Design review of a minibinder against a bacterial DUF2442 domain-containing protein

Target sequence: MDQLLDVTSVRVKPDYHLELVFENGERRLFDMSSYMDKKPFIRLKPLSLFACASIDYGTVVWPGDIDIAPETLYDRSIPLG

Starting binder sequence: SLFFIAKNEMIKILKLYEDLIDPKLIKELEKAKTKEEFSKTMFKVIPLLIGHKKIRYFIRQQFKAVMAAN

Predicted starting complex, target first:
Amino acid sequence: MDQLLDVTSVRVKPDYHLELVFENGERRLFDMSSYMDKKPFIRLKPLSLFACASIDYGTVVWPGDIDIAPETLYDRSIPLG
Amino acid sequence: SLFFIAKNEMIKILKLYEDLIDPKLIKELEKAKTKEEFSKTMFKVIPLLIGHKKIRYFIRQQFKAVMAAN
Repeated sequence: MDQLLDVTSVRVKPDYHLELVFENGERRLFDMSSYMDKKPFIRLKPLSLFACASIDYGTVVWPGDIDIAPETLYDRSIPLG
Repeated sequence: SLFFIAKNEMIKILKLYEDLIDPKLIKELEKAKTKEEFSKTMFKVIPLLIGHKKIRYFIRQQFKAVMAAN
């Protein structure tokens, strides 16, 4: 069952990974590599664009009006210790 | 109860976005008598807002308020 958690911070990691902190304090790692061949995320393949990940509207956003649902980020990530 | 007041206010808001939200789901929300029923249907609504990050954020905040109501 999904939780309704906003993302509060993002850090770009190698190999299209995102280190995330959610509003409940959980730190999680999200592997974006499987999304990089799909619209709209294919536009983020250049590292200079992918590295522009930031937080807005409770989720990760990129230049070009690209974002990803916070539920996807939470449900498809793994916890970090 | 504050739940039903908050739920009814949220449903008024959701009707403003009927172009994005399946009217059948809005009818399900109107029938919800518990937070569990309301929440179950709302998690069917949230995915319909893909590509609409401002609206999705606003709706998610309203949803949180309903779940917090007594």

Every structure and outcome here comes from computational prediction, and none is measured in an assay.

Step 1. If you make F43S, R56G and R60Y in the starting binder, which is the first baseline, predicted binding to the target drops sharply. In the baseline, binder R60 on helix 4 forms salt bridges with target D6 and E71, hydrogen bonds to the backbone of L5, and lies against L4 and P70. Binder R56 pairs with target D67, while F43 on helix 3 covers target D2, Q3 and L4. The variant cannot be placed reliably on the target. Removing positive charges from an acidic surface while also giving up an aromatic ring is a plausible cause, though the loss cannot be divided among the mutations. The baseline stays.

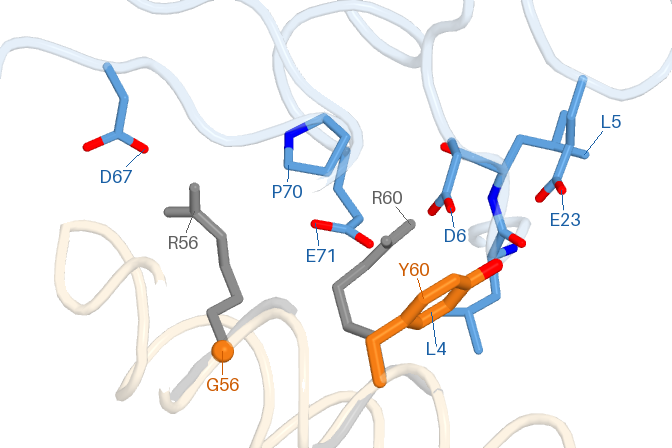
R60Y and R56G near target D6, D67 and E71, with the variant laid onto the baseline pose, old side chains in gray, new ones in orange and target residues in blue. These views use one predicted model apiece and draw its polar contacts as dashes; the discussion ignores those that don't recur across predictions.

Step 2. Combining F43A, F63Y and K64R likely makes a looser binder than the baseline, according to the prediction. Binder A43 touches only target M1, giving up the phenylalanine's contacts with D2, Q3 and L4. Binder Y63 still rests on target L4 and also reaches M1. Binder R64 keeps the salt bridges to target D6 and E23, and trades packing against L4 for a hydrogen bond to its backbone. The lost ring at position 43 looks like the main cost, but it is not tested alone. None of the mutations is kept.

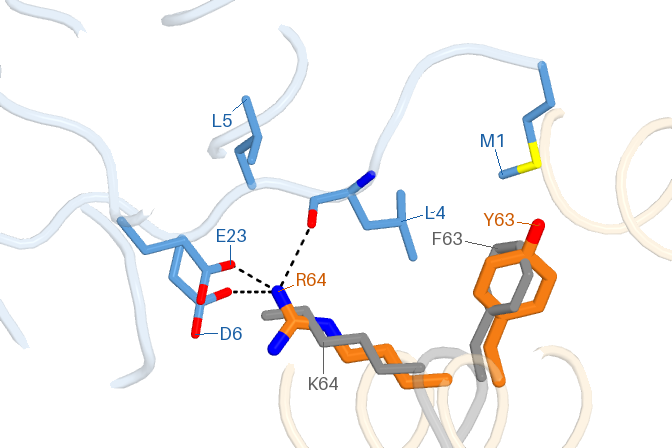
K64R and F63Y beside target M1, L4, D6 and E23.

Step 3. I'd call Q61A neutral for predicted binding to the target. Binder Q61 on helix 4 only grazes target D6, and the alanine makes no lasting contact. Nearby, binder K64 gains a hydrogen bond to the backbone of target L4, with no evident net benefit. The glutamine seems to contribute little from the rim of the interface, and the baseline is unchanged.

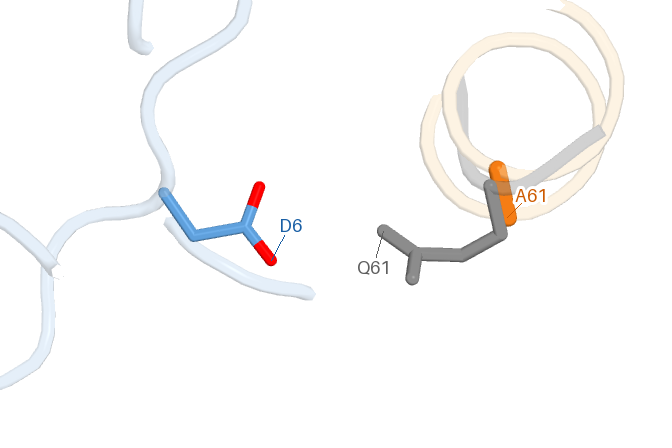
Q61A beside target D6.

Step 4. The modelled binding of the F43V, I46N and R56K variant falls far short of the baseline's. Beforehand, binder F43 covers the target's N-terminal stretch, I46 brushes target E71, and R56 pairs with target D67 while leaning on P70. No dependable pose emerges afterward. Valine offers less packing surface than phenylalanine, asparagine makes a hydrophobic position polar, and lysine keeps arginine's charge without its broad hydrogen-bonding group. Any of these could contribute, and all are discarded.

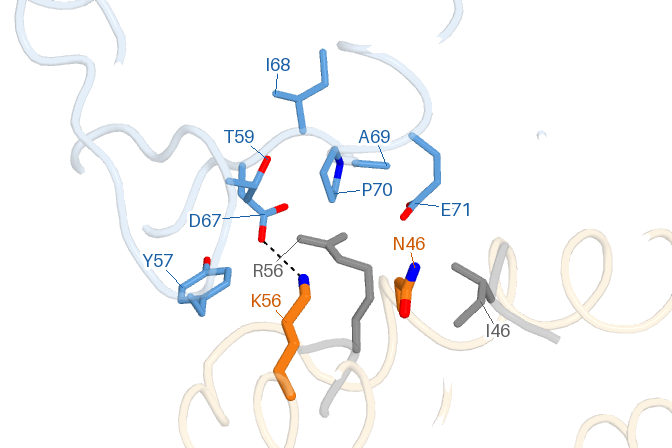
R56K and I46N with target D67, A69, P70 and E71 among the residues drawn.

Step 5. Once K54Y, Y57R and F63M are made, the binder is expected to grip the target far more loosely than the baseline does. Binder K54 and binder Y57 both lie against the target's own Y57, and the binder tyrosine also meets target G58. Farther along helix 4, binder F63 sits on target L4. The variant's placement is too uncertain to give new contacts. Losing aromatic packing at separate points on the helix may be what unseats it. The baseline stands.

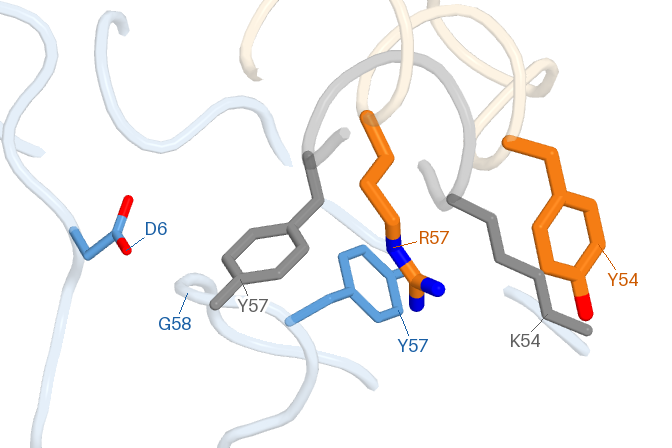
Binder mutations Y57R and K54Y with target D6, Y57 and G58.

Step 6. Looking at K54R, R56H and K64R, the predicted binding verdict is strongly unfavorable. In the baseline, binder K54 touches target Y57, R56 pairs with target D67, and K64 pairs with target D6 and E23. The variant has no trustworthy pose to compare. Both lysine replacements preserve charge, whereas histidine is shorter than arginine and mostly uncharged at neutral pH. That makes loss of the D67 salt bridge the leading suspect, although R56H is not isolated. The set is dropped.

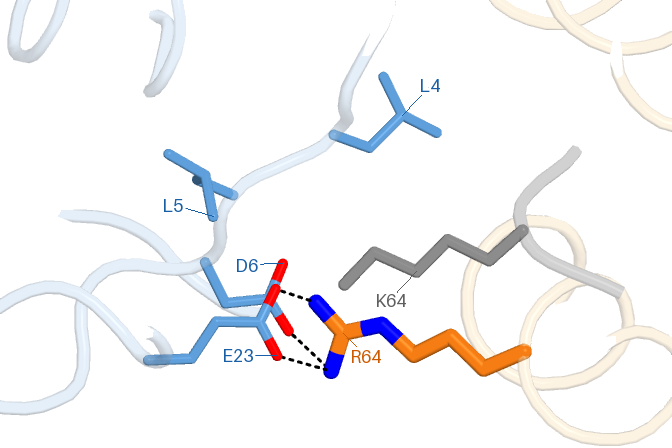
K64R near target L4, L5, D6 and E23.

Step 7. If you make K15Y, F43K and Y57F, computed binding to the target goes down. Binder K15 on helix 1 has no stable target contact to lose. F43K puts a flexible, charged chain where a ring covers target D2, Q3 and L4, and Y57F removes the hydroxyl from the binder ring that meets target Y57 and G58. A lysine might seem suited to the acidic D2, but the variant does not settle into a reliable pose, so nothing supports such a pairing. These mutations are not carried forward.

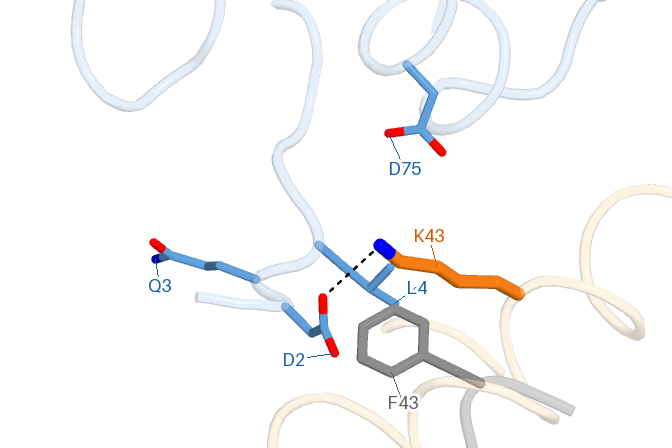
F43K with target D2, Q3, L4 and D75.

Step 8. Together, F4E, K12N and Q61N likely leave the binder neither tighter nor looser than the baseline in the prediction. Binder positions 4 and 12, on helix 1, make no persistent target contact before or after. Binder N61 loses the glutamine's faint touch on target D6, and R56 picks up packing against target A69. As in step 3, the glutamine at position 61 appears dispensable. The baseline remains the starting design.

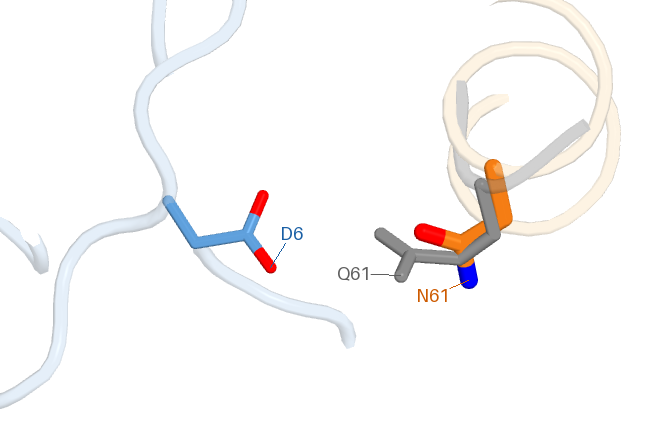
Q61N beside target D6.

Step 9. I'd call K54R, R60I and F63N a heavy loser for predicted binding. Binder K54 borders target Y57, and arginine preserves its charge. Isoleucine, however, cannot reproduce the salt bridges from binder R60 to target D6 and E71, or its side-chain hydrogen bond to the L5 backbone. Asparagine at binder position 63 is also a poor substitute for a ring against the nonpolar target L4. With no credible pose for the variant, these explanations are inferred from the old contacts. Nothing is kept.

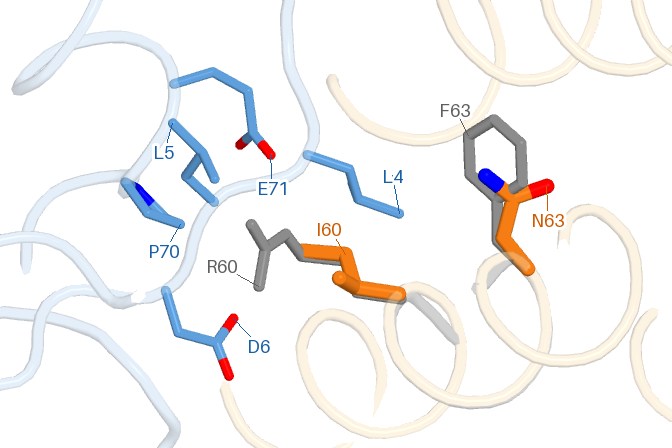
R60I and F63N near target L4, L5, D6 and E71, with the variant laid onto the baseline pose.

Step 10. In predicted binding, the F43Q, Y57R and R60P variant underperforms the baseline by a wide margin. It replaces the binder rings that face target D2 to L4 and target Y57 and G58, along with the arginine that links target D6 and E71. Proline also lacks the backbone amide hydrogen that a helix relies on, so it may distort helix 4 itself. The new contacts cannot be read with confidence, and the baseline holds.

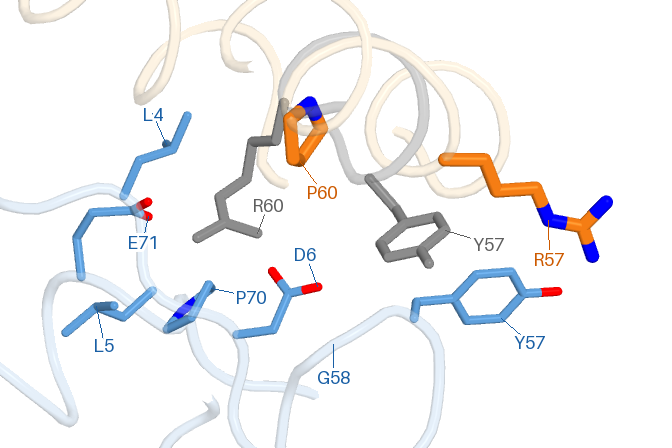
Binder mutations R60P and Y57R near target D6, Y57, G58 and E71, with the variant laid onto the baseline pose.

Step 11. Once R60K, F63S and K64R are made, the binder is predicted to hold the target much more loosely than the baseline does. Binder R60, F63 and K64 all contact target L4 in the baseline, with the basic pair also engaging target D6, E23 and E71. The variant keeps every charge yet has no well-defined pose, so charge alone appears insufficient. Lysine may fail to span the arginine's partners, serine may leave L4 uncovered, or both. The mutations are set aside.

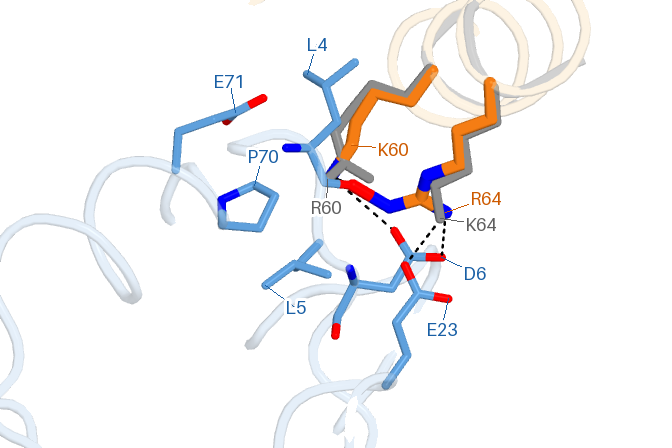
R60K and K64R with target L4, D6, E23 and E71.

Step 12. Looking at K54E, the computed binding verdict is neutral. Binder E54 rests against target Y57 just as the lysine does. Since reversing the charge makes little difference, this contact probably depends on the side chain's carbon stem more than on its tip. The baseline keeps K54.

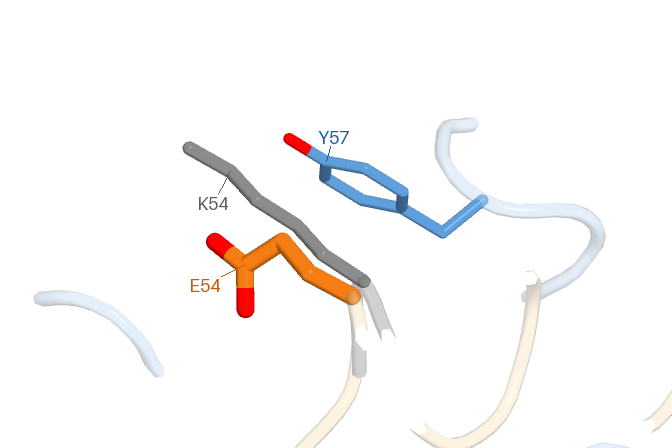
K54E beside target Y57.

Step 13. If you make E28Q, L48Q and M67R, predicted binding to the target rises sharply. Binder M67 on helix 4 has no steady partner, whereas R67 hydrogen bonds to the backbone of target D2, a role that suits a long side chain rich in donors. Binder positions 28 and 48 make no lasting target contact in either form. The interface also shifts elsewhere: binder I50 now packs against target P40 and F41, and F43 reaches target E71. In exchange, binder K53 loses its salt bridge to target D65 and its packing on D67, and R56 leaves target P70. M67R offers the most direct explanation, but the other mutations may contribute through that shift. All three are carried into the new baseline.

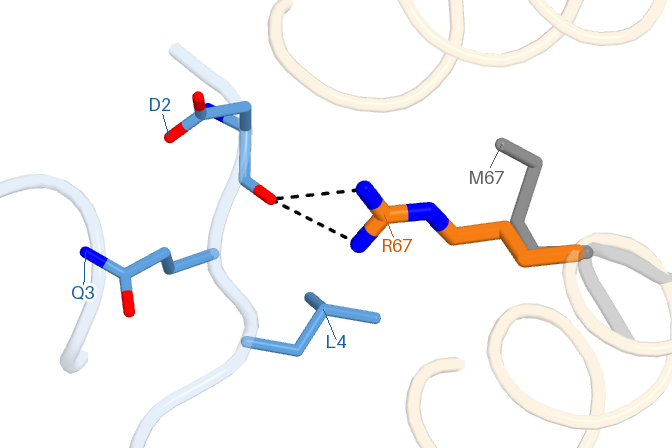
M67R near target D2, Q3 and L4, with the previous binder laid onto the new pose.

Step 14. L49F likely makes a tighter binder than the new baseline, as modelled. Binder position 49 lies in the loop between helices 3 and 4, and it only skims target D67 as either leucine or phenylalanine. The gain belongs to this single mutation, but the contacts do not explain it. L49F joins the baseline.

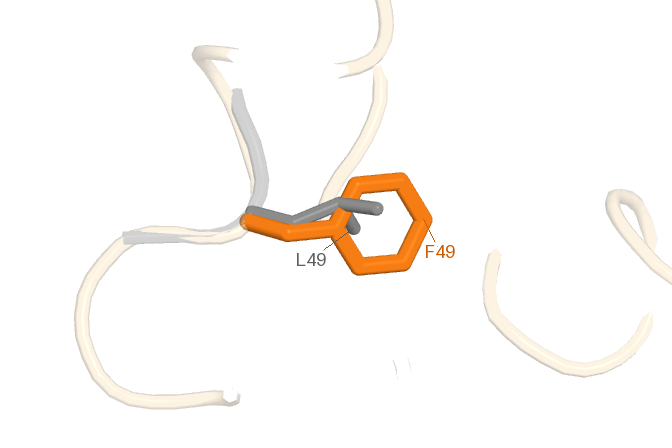
L49F, with no target residue close enough to be drawn.

Step 15. I'd call K54R neutral for computed binding to the target. Binder R54 keeps the packing against target Y57 and adds a hydrogen bond to it. An extra bond need not help, perhaps because it only replaces one made with water. Together with step 12, this suggests a tolerant position, and it hints that the accompanying mutations drive the losses in steps 6 and 9, though the baseline has since changed. K54 stays.

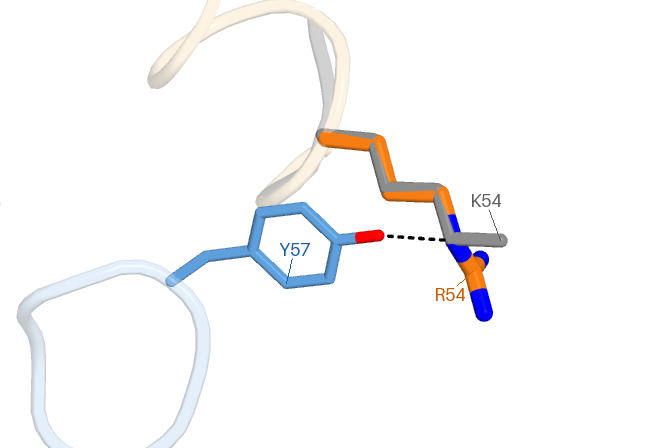
K54R beside target Y57.

Step 16. The predicted binding of the A6G, K12N and H52F variant outperforms the baseline's. Binder positions 6 and 12 on helix 1 have no sustained target contact before or after. In the loop, binder F52 keeps the histidine's backbone hydrogen bond to target D67, so the contacts reveal no cause for the gain. K12N also appears in the neutral step 8, which points tentatively toward A6G or H52F, perhaps acting on the binder's own shape. All three mutations enter the baseline.

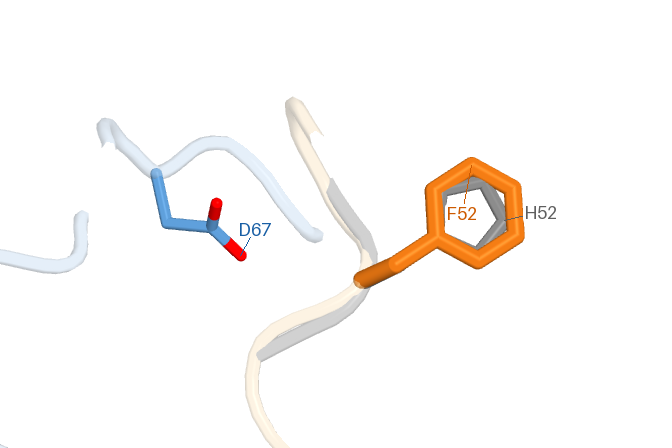
H52F beside target D67.

Step 17. Once I46E is made, the binder is expected to grip the target far more loosely than the baseline does. Binder I46 on helix 3 makes only light contact with target L4, A69 and E71, yet the glutamate variant cannot be placed with confidence. A likely reason is that the new carboxylate would sit beside the acidic E71 and against nonpolar side chains that cannot compensate its charge. Even a lightly touching position can restrict which chemistry fits. I46 is retained.

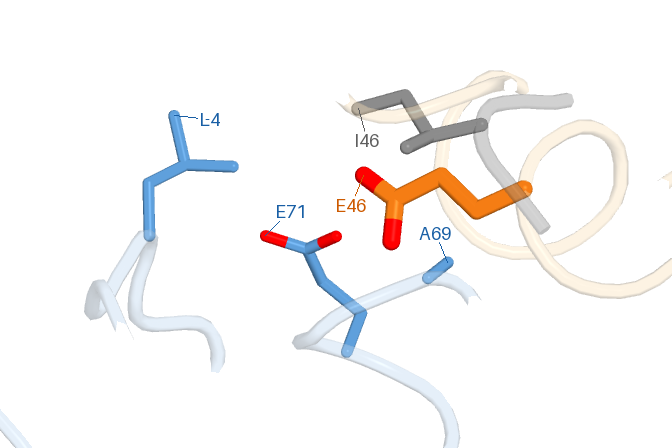
I46E near target L4, A69 and E71, with the variant laid onto the baseline pose.

The best design overall is the baseline from step 16, carrying A6G, K12N, E28Q, L48Q, L49F, H52F and M67R. It is predicted to bind far better than the starting design, and its modelled interface is confident.

Final binder sequence: SLFFIGKNEMINILKLYEDLIDPKLIKQLEKAKTKEEFSKTMFKVIPQFIGFKKIRYFIRQQFKAVRAAN

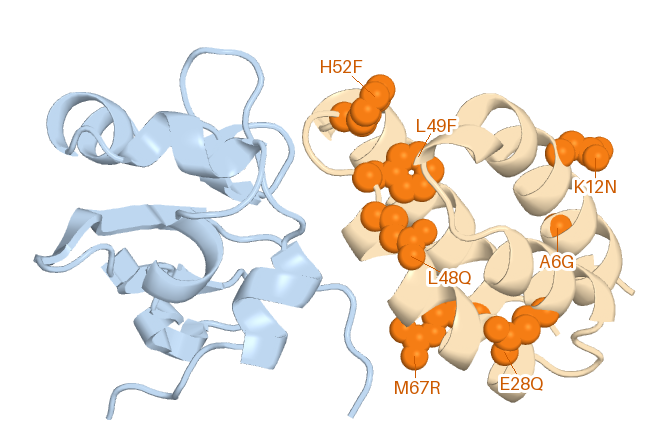
The whole final complex, with the target in pale blue, the binder in pale orange and side chains that differ from the start as orange spheres.

For this target, the predictions favor a helix that presents basic side chains to acidic residues, flanked by hydrophobic packing. In the final design, binder R60 bridges target D6 and E71 and hydrogen bonds to the L5 backbone. Binder R56 pairs with target D67, K53 pairs with target D56, and R67 reaches the backbone of target D2. Arginine is the safest choice at binder positions 56 and 60, since every variant replacing either fares far worse, although each also carries other mutations.

For packing, the predictions favor phenylalanine at binder positions 43 and 63 around target L4, and tyrosine at binder position 57 against target Y57, again on evidence from combined mutations. Binder K64 also ends up contributing packing against target L4. In the binder's loop, the hydrophobic I50 meets target P40 and F41, and the backbone from G51 to K53 hydrogen bonds to target D67. Phenylalanine is favored at binder position 49, and possibly at 52, for reasons the contacts leave open.

Binder positions 54 and 61 tolerate the single mutations tried, with no predicted gain. The predictions argue against an acidic residue at binder position 46, small or polar replacements for the interface rings, proline within helix 4, and assuming that lysine can stand in for an interface arginine.